# Fitting an antibody to the strand edge of PurS

How does an antibody grip a surface that offers exposed backbone, small nonpolar patches and charges of both signs? Polar groups give up water when they are buried, so each needs a suitable partner. That is the problem posed by PurS, a subunit of phosphoribosylformylglycinamidine synthase, here from an unclassified Candidatus Omnitrophota bacterium. Every structure and binding effect below is computed, and none is measured.

The target: MRAHVYVTLKPGLLDAQGKTIKSALESLGFKGVKEVRVGKYLELDLNHGGTKAAKRDVARMCQKLLANPVVETYQIAIDQR

The starting antibody Fv: VH: QVQLVQSGAEVKKPGSSVKVSCKASGGSLRNKLISWVRQAPGQGLEWMGWIVRLLRKTNYAQKFQGRVIITADESSNTAYMELNSLKSEDTAVYYCAKGLSDDDDDPNVVEFTALDIWGQGTMVTVSS VL: DIVLTQTPLSLPVSLGDQASISCRSSQSLDGSNSSASLHWYLQKPGQSPKLLIYKVSDRASGVPDRFSGSGSGTDFTLKISRVEAEDLGVYFCSQMTFKEPTTFGAGTKLELK

Backbone model:
Amino acid sequence: MRAHVYVTLKPGLLDAQGKTIKSALESLGFKGVKEVRVGKYLELDLNHGGTKAAKRDVARMCQKLLANPVVETYQIAIDQR
Amino acid sequence: QVQLVQSGAEVKKPGSSVKVSCKASGGSLRNKLISWVRQAPGQGLEWMGWIVRLLRKTNYAQKFQGRVIITADESSNTAYMELNSLKSEDTAVYYCAKGLSDDDDDPNVVEFTALDIWGQGTMVTVSS
Amino acid sequence: DIVLTQTPLSLPVSLGDQASISCRSSQSLDGSNSSASLHWYLQKPGQSPKLLIYKVSDRASGVPDRFSGSGSGTDFTLKISRVEAEDLGVYFCSQMTFKEPTTFGAGTKLELK
């Protein structure tokens, strides 16, 4: 079983890294970039027997470690592989 | 229980486009896998693509890449499949189908398991 | 793409017979610990497909226990212990994952002799 985890900043929060990347792209001649938002993508290989338990465990991993609940949101895709 | 209701049958000319709607009731589509599958008369099932609104992701079968656009409108709880540059070979019943989910529907989680709820199908006929 | 080959394509039966339908994949469907991406659908005449068996062997809600699924790797089987009239139609195997294009077998038509 595999989980695909996306972690991004909450909407409306300043993305300082995204702003820096946008400025760098403009300096390299790429015009028309409105916004850059930076996030994390994680693939987790899981030793789980049940989909329901795996979903709960990955959500807990996000809440405890993989995402900062103050400033980030997460989305999880569970794949049966 | 989620139900999927599709728009009505359509007759189209070659070279035109069709947009089929798939409205969900009884639950949000936001964190559900929504797939589009077609079936030509007397033929098998052919996957066209899926959308997951939660992930802001779509995935299209190679055969339809460049001709198909799958979207979802969260406010109306409706998914759409648009197929462009229609040919007679596109005559088929078009289905939307929802990925399986359990009772503890976590809004941040989507499953890629199986298609448990299917719309009634939309017949699209392409003839000159 | 992962190709699913169903055999037979047509399966004539009498009511009460046991039926067996095979699905073979062009690639192993084994993940780290399971082959759980293989599913079975039944399409009755004039109806939408319906989920029958998911994750190789799990029966969908309302599916009678005369239906069973098994297999791993590249070889999968759907069995019907006693065919009833309501079981007639076309059976499709399918594989679905996050990364791979979804594919279907060509279908097996279960029909009366």

Numbering runs sequentially along each chain. HC and LC mark the antibody's heavy and light chains, and residues without a prefix belong to the target.

At the start, CDR-H3 pairs its backbone with the strand at Ile76 and Ile78, while its acidic side chains face Lys52, Lys55 and Arg56 on a helix. CDR-H2 and CDR-L3 cover the sheet around His4 and Tyr6. Each design is compared with the parent sequence, meaning the best so far.

## CDR-H3 and the basic helix

True or false: HC Asp104→Gly with HC Thr113→Val would outperform the parent sequence? False, it is predicted to underperform. HC Asp104 forms salt bridges with Lys52 and Arg56, and HC Thr113 hydrogen-bonds to Gln80. Glycine has no charge, valine has no hydroxyl, and neither keeps a steady contact. The bridge from HC Asp102 to Lys55 also goes. Either substitution could account for the decline.

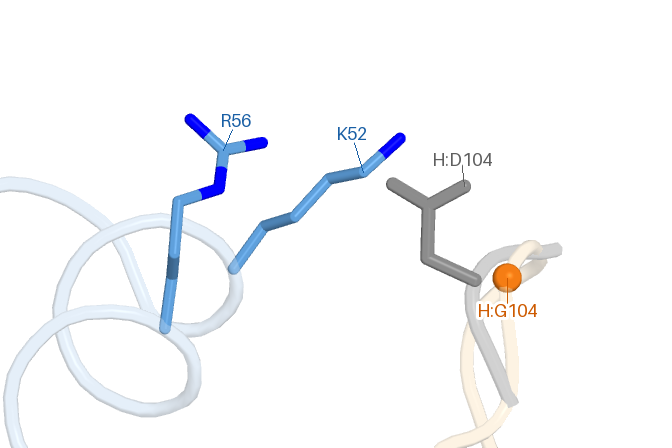
HC Asp104→Gly near Lys52 and Arg56, with the old side chain in gray, the new in orange and target residues in blue. Dashes in these pictures mark polar contacts in a single prediction; the discussion ignores those that don't recur across predictions.

Can we order HC Asp102→Gln, HC Phe112→Met and LC Ser34→Leu without worrying about binding? No, predicted binding drops. Neutral glutamine only grazes Lys55, where aspartate made a salt bridge, and HC Asp104 loses its bridge to Lys52. Methionine keeps the backbone bond to Ile78 but shifts its packing from Ala77 to Ile78. LC position 34 has no steady contact either way. Weaker charge pairing is a plausible cause.

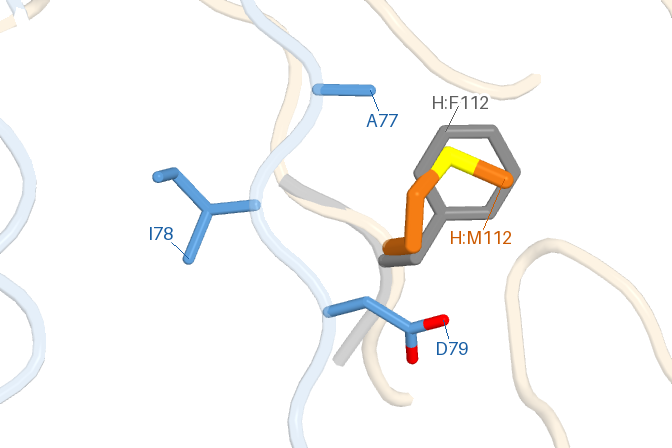
HC Phe112→Met beside Ala77, Ile78 and Asp79.

## CDR-H2 and the strand edge

Is binding tighter or looser after HC Leu55→Arg, HC Phe112→Leu and LC Thr97→Ile? Much looser, by prediction, and the complex cannot be placed reliably. In the parent, HC Leu55 rests on Tyr6 and Gln75, HC Phe112 covers Ala77, and LC Thr97 brushes Asp79. A charge at the leucine's position may be costly, though we cannot separate it from the other substitutions.

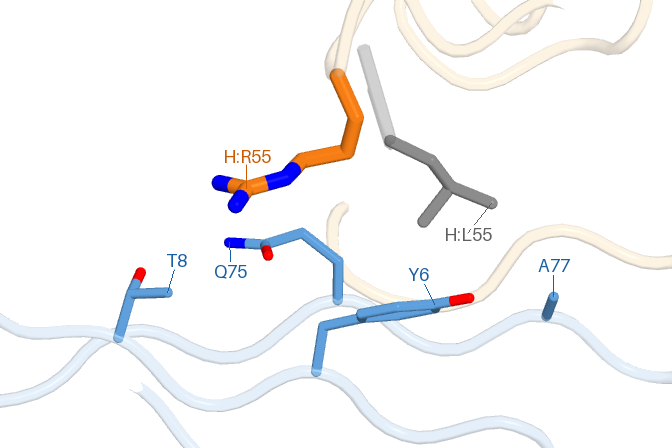
HC Leu55→Arg, laid onto the parent's pose, with Tyr6, Thr8, Gln75 and Ala77.

What do HC Leu54→Gln, HC Val109→Trp and LC Ala36→His do to binding? They impair it severely in the model. Locally they look attractive: glutamine adds a hydrogen bond to Gln75, and tryptophan extends valine's packing on Lys55 and Ile76 to Ile78. Histidine, like alanine, just skims Gln80. But HC Asp104 loses hold of Lys52 and Arg56, perhaps because the bulky ring displaces the loop. New contacts can come at the expense of old ones.

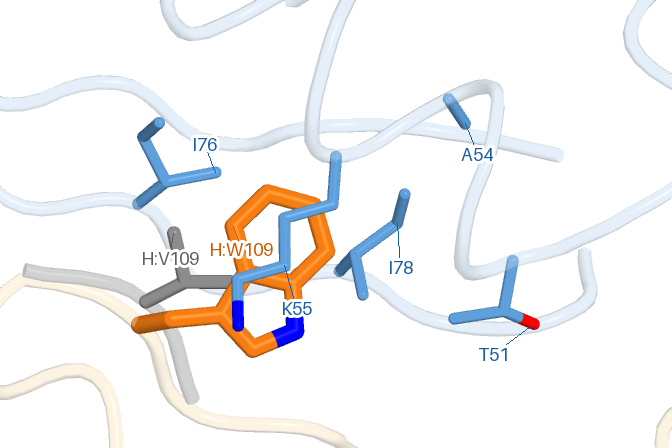
HC Val109→Trp among Thr51, Ala54, Lys55, Ile76 and Ile78.

Would HC Asp102→Lys with HC Asn108→Asp beat the parent sequence? No, it is predicted to fall far short. Lysine puts a positive charge where aspartate paired with Lys55, and finds no steady partner. At HC position 108, the backbone bond to Ile76 survives but packing on Tyr74 does not. HC Asp104 also loses its bridge to Lys52. Repulsion from the basic helix may contribute.

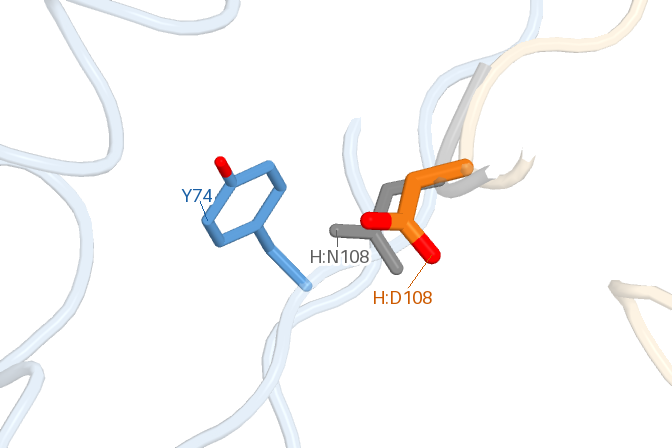
HC Asn108→Asp beside Tyr74.

Is it safe to order HC Leu55→Glu, HC Asn108→Gly and LC Thr97→Ala? No, expected binding falls sharply, and no dependable pose emerges. Glutamate brings charge to the leucine's place against Tyr6, while glycine removes the side chain lying on Tyr74 and may loosen the paired backbone. Alanine trims a residue that hardly reaches Asp79. The individual costs remain unknown.

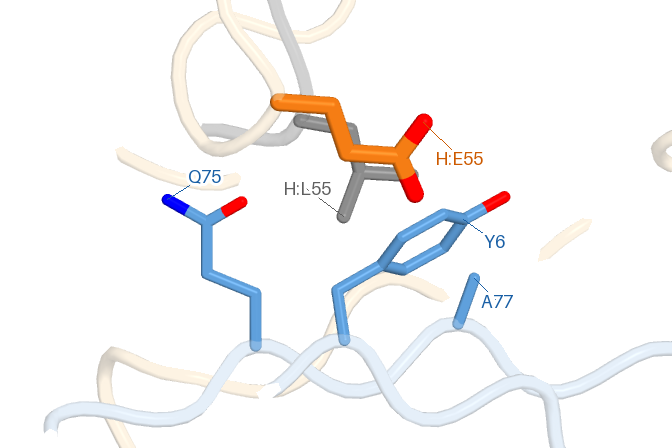
HC Leu55→Glu with Tyr6, Gln75 and Ala77.

## Where CDR-L3 and CDR-H3 meet the target

Tighter or looser after LC Phe98→Thr alone? Looser, the model says. The phenyl ring spreads over His4, Tyr6, Ala77 and Asp79. Threonine keeps the backbone bond to Asp79 and adds hydrogen bonds to His4 and Asp79, yet packs only on Asp79. The bridge from HC Asp104 to Lys52 disappears too. Nonpolar coverage seems worth more here than extra hydrogen bonds, which must compete with water.

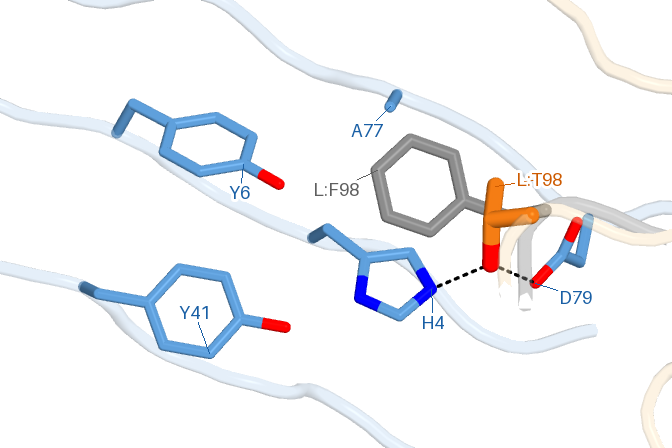
LC Phe98→Thr with His4, Tyr6, Tyr41, Ala77 and Asp79.

How does HC Glu111→Tyr affect binding? It weakens predicted binding. Tyrosine preserves the packing on Thr51 and Lys55 and reaches Ile78, but cannot replace glutamate's salt bridge to Lys55. HC Asp104 switches to Lys55, abandoning Lys52 and Arg56. The glutamate probably serves the whole loop by satisfying that lysine and leaving other acids free to pair elsewhere.

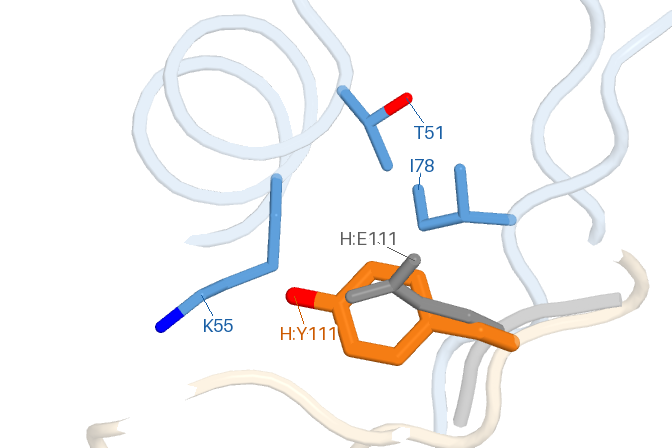
HC Glu111→Tyr against Thr51, Lys55 and Ile78.

True or false: combining HC Phe112→Trp, LC Ser32→Asn and LC Phe98→Trp would improve on the parent sequence? False, the prediction is far poorer, with no trustworthy arrangement of the complex. Both phenylalanines lie on Ala77, so enlarging them together could crowd the strand. LC Ser32 makes only glancing contact with Asp45, and its part is unclear.

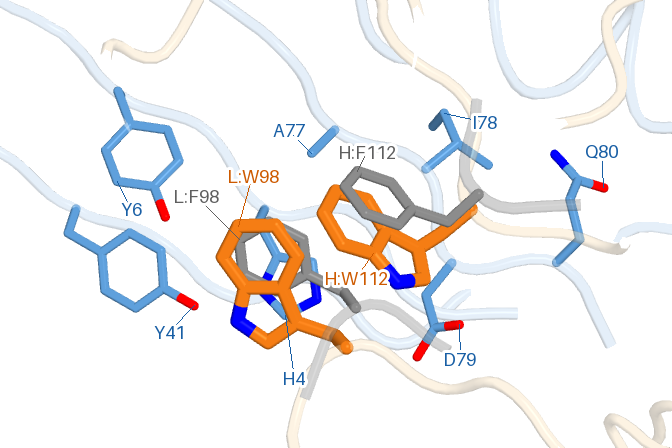
LC Phe98→Trp and HC Phe112→Trp with His4, Tyr6, Tyr41 and Ala77 through Gln80.

Could we order HC Asp102→Trp, LC Ser37→Tyr and LC Met96→Asn and expect to keep binding? No, modelled binding drops steeply, and the pose becomes uncertain. Tryptophan removes an acid that pairs with Lys55. LC Ser37 and LC Met96 only brush Gln80 and Asp79, respectively, but light contact does not guarantee spare room. Lost charge, added bulk or altered loop support could each matter.

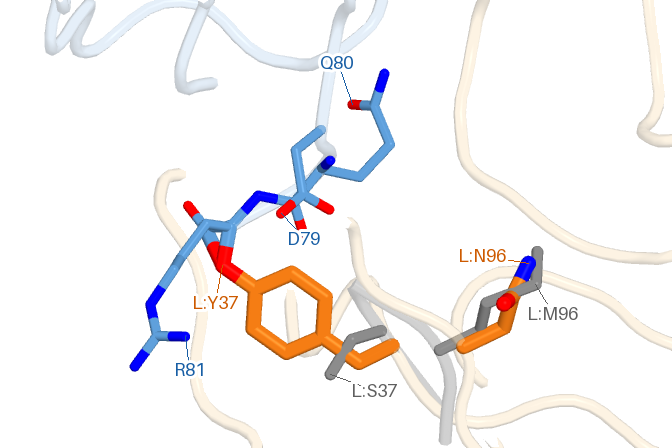
LC Ser37→Tyr and LC Met96→Asn near Asp79, Gln80 and Arg81.

Does binding tighten or loosen with HC Phe112→Tyr and LC Ala36→Met? It is predicted to loosen greatly. Tyrosine keeps the contacts with Ala77 and Ile78 and adds Asp79, while methionine packs on Gln80, which alanine scarcely reached. Elsewhere, HC Asp104 loses its bridge to Arg56 and HC Glu111 leaves Thr51. These modest shifts do not explain so large a decline.

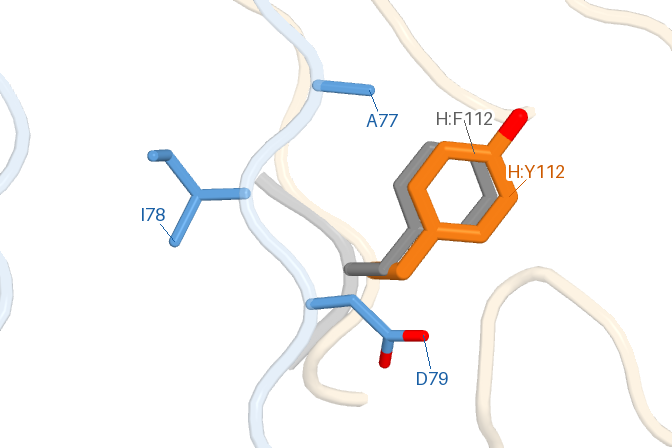
HC Phe112→Tyr beside Ala77, Ile78 and Asp79.

## The light-chain loops and CDR-H1

What happens to binding with HC Leu29→Ile, LC Ser35→Asn and LC Thr97→Ser? Predicted binding improves, and this design becomes the parent sequence. The smaller serine packs on Arg81, whereas threonine only brushed Asp79. Asparagine comes just within reach of Gln80, and HC position 29 still has no steady contact. A better fit at the target's C terminus may be responsible. The gain comes despite loss of the bridge from HC Asp104 to Arg56, so that bridge appears dispensable.

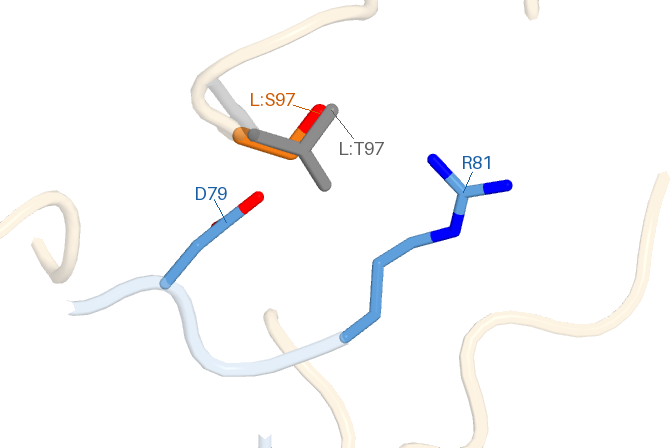
LC Thr97→Ser near Asp79 and Arg81.

True or false: LC Asp30→Leu would outperform this new parent sequence? True, according to the prediction, and it is carried forward. Aspartate grazes Arg81, and leucine makes no steady target contact. The gains appear in the other chain, where HC Asp105 forms a salt bridge with Lys55 and HC Asp106 packs on Ala59. The effect seems indirect, and the contacts do not reveal how it travels.

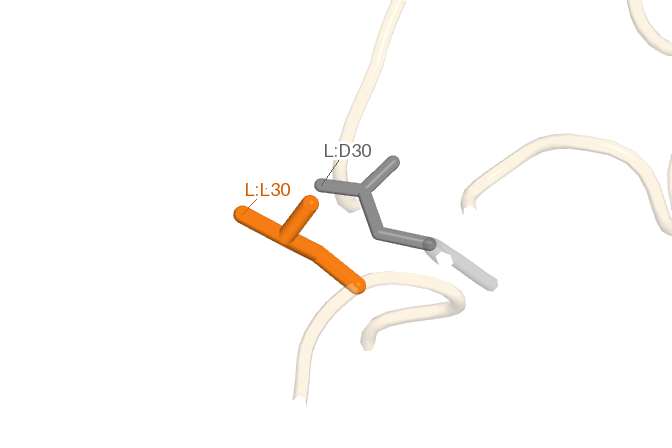
LC Asp30→Leu, with no target residue close enough to draw.

Can we order LC Phe98→Trp by itself without concern? No, computed binding falls a long way. Tryptophan touches His4, Ala77 and Asp79 just as the parent's phenylalanine does, and keeps the backbone bond. However, HC Asp105 and HC Asp106 lose their new helix contacts. The larger ring may shift how the whole antibody sits.

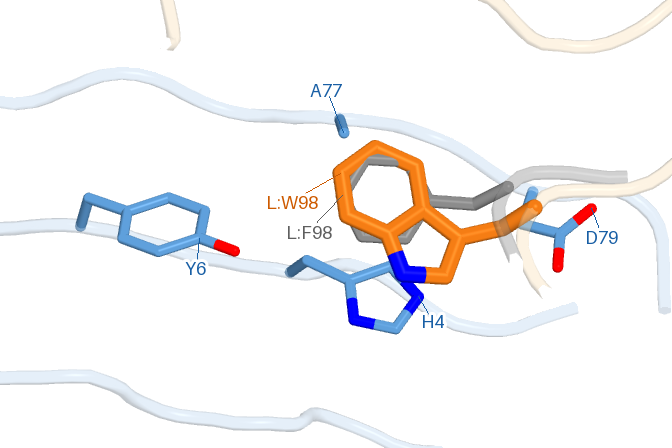
LC Phe98→Trp over His4, Tyr6, Ala77 and Asp79.

Tighter or looser with HC Leu33→Val? Neither, really: predicted binding is about the same, so the parent sequence stays. This CDR-H1 position has no steady target contact with either residue, and evidently tolerates a slightly smaller nonpolar side chain.

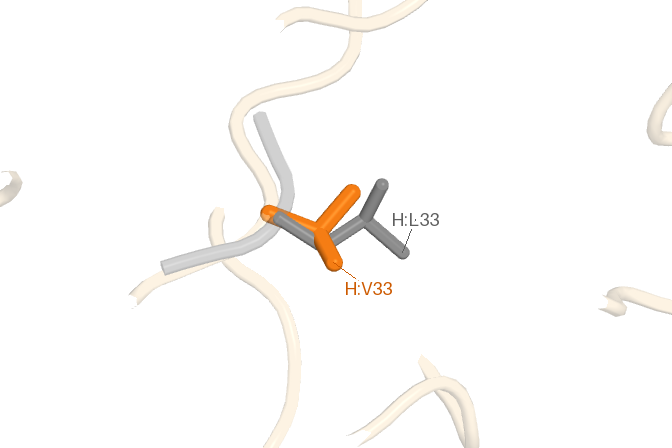
HC Leu33→Val, with no target residue near enough to show.

## The sheet face and its border

What does HC Leu55→Asp do to binding? It impairs predicted binding badly and leaves no credible pose. Leucine shields Tyr6 and Gln75, while a short carboxylate would have to shed water there without a countercharge. This lone substitution echoes the designs carrying arginine or glutamate here, suggesting that the patch needs a nonpolar partner.

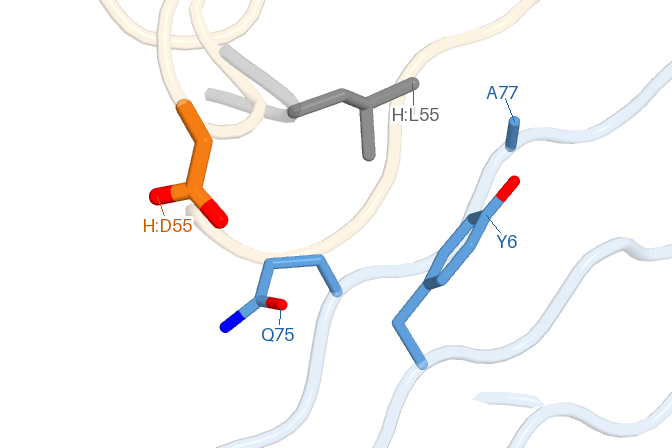
HC Leu55→Asp, placed on the parent's pose, with Tyr6, Gln75 and Ala77.

Would LC Ser34→Gly with LC Phe98→Met outdo the parent sequence? Yes, it is predicted to, and both are kept. Methionine retains the packing on His4, Ala77 and Asp79 and the backbone bond. Glycine, like serine, has no steady contact, but its neighbours gain some: LC Asn33 packs on Asn47, and LC Asn35 bonds to the backbone of Gly49. HC Lys57 also reaches Tyr6, although LC Ala36 and LC Ser37 give up packing on Gln80 and Arg81. A more pliable loop, a more adaptable side chain or both may explain the gain.

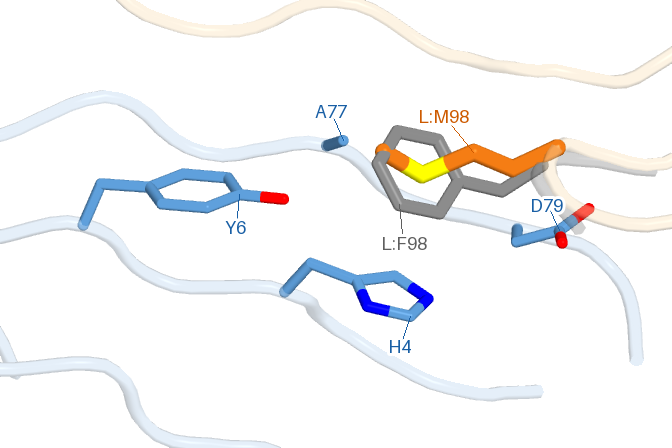
LC Phe98→Met over His4, Tyr6, Ala77 and Asp79.

Can we order HC Asp104→Ser with HC Asn108→Lys and count on keeping binding? No, it is expected to drop. Serine gives up the salt bridge to Lys52. Lysine preserves the contacts with Tyr74 and Ile76, but HC Asp105 and HC Asp106 lose their grip on the helix. Both substitutions make the loop less negative, which probably weakens its attraction to this basic surface.

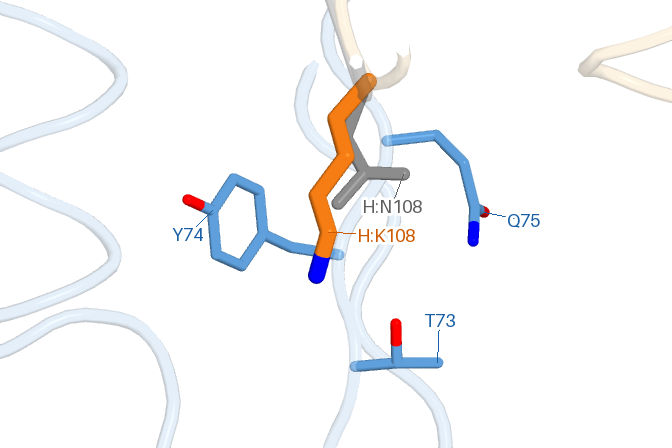
HC Asn108→Lys beside Thr73, Tyr74 and Gln75.

## What this surface asks of a binder

The best design carries HC Leu29→Ile and LC Asp30→Leu, Ser34→Gly, Ser35→Asn, Thr97→Ser and Phe98→Met. Its predicted binding is far better than at the start, and its interface is modelled with confidence.

Its sequence: VH: QVQLVQSGAEVKKPGSSVKVSCKASGGSIRNKLISWVRQAPGQGLEWMGWIVRLLRKTNYAQKFQGRVIITADESSNTAYMELNSLKSEDTAVYYCAKGLSDDDDDPNVVEFTALDIWGQGTMVTVSS VL: DIVLTQTPLSLPVSLGDQASISCRSSQSLLGSNGNASLHWYLQKPGQSPKLLIYKVSDRASGVPDRFSGSGSGTDFTLKISRVEAEDLGVYFCSQMSMKEPTTFGAGTKLELK

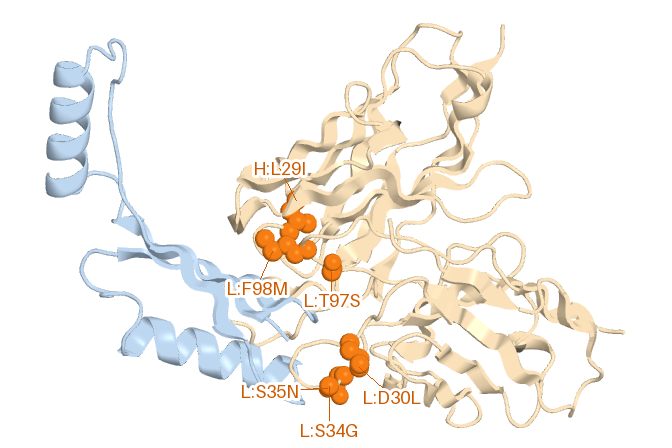
The whole final complex, with the target pale blue, the binder pale orange and side chains that differ from the start as orange spheres.

The predictions favor a CDR-H3 that pairs its backbone with Ile76 and Ile78 through HC Asn108, Val110 and Phe112, and offers acids to Lys52 and Lys55 through HC Asp102, Asp104, Asp105 and Glu111. Of those acids, only HC Glu111 is tested alone.

On the sheet, they favor nonpolar cover of moderate size: leucine at HC position 55 against Tyr6, and methionine or phenylalanine at LC position 98 over His4 and Ala77. Phenylalanine remains the choice at HC position 112, though its replacements always come with other substitutions. At the rim, small or polar residues such as LC Gly34, Asn35 and Ser97 accompany the gains, and leucine is preferred to aspartate at LC position 30.

They argue against charge at HC position 55, threonine or tryptophan at LC position 98, stripping acids from CDR-H3, and added bulk along the paired strand.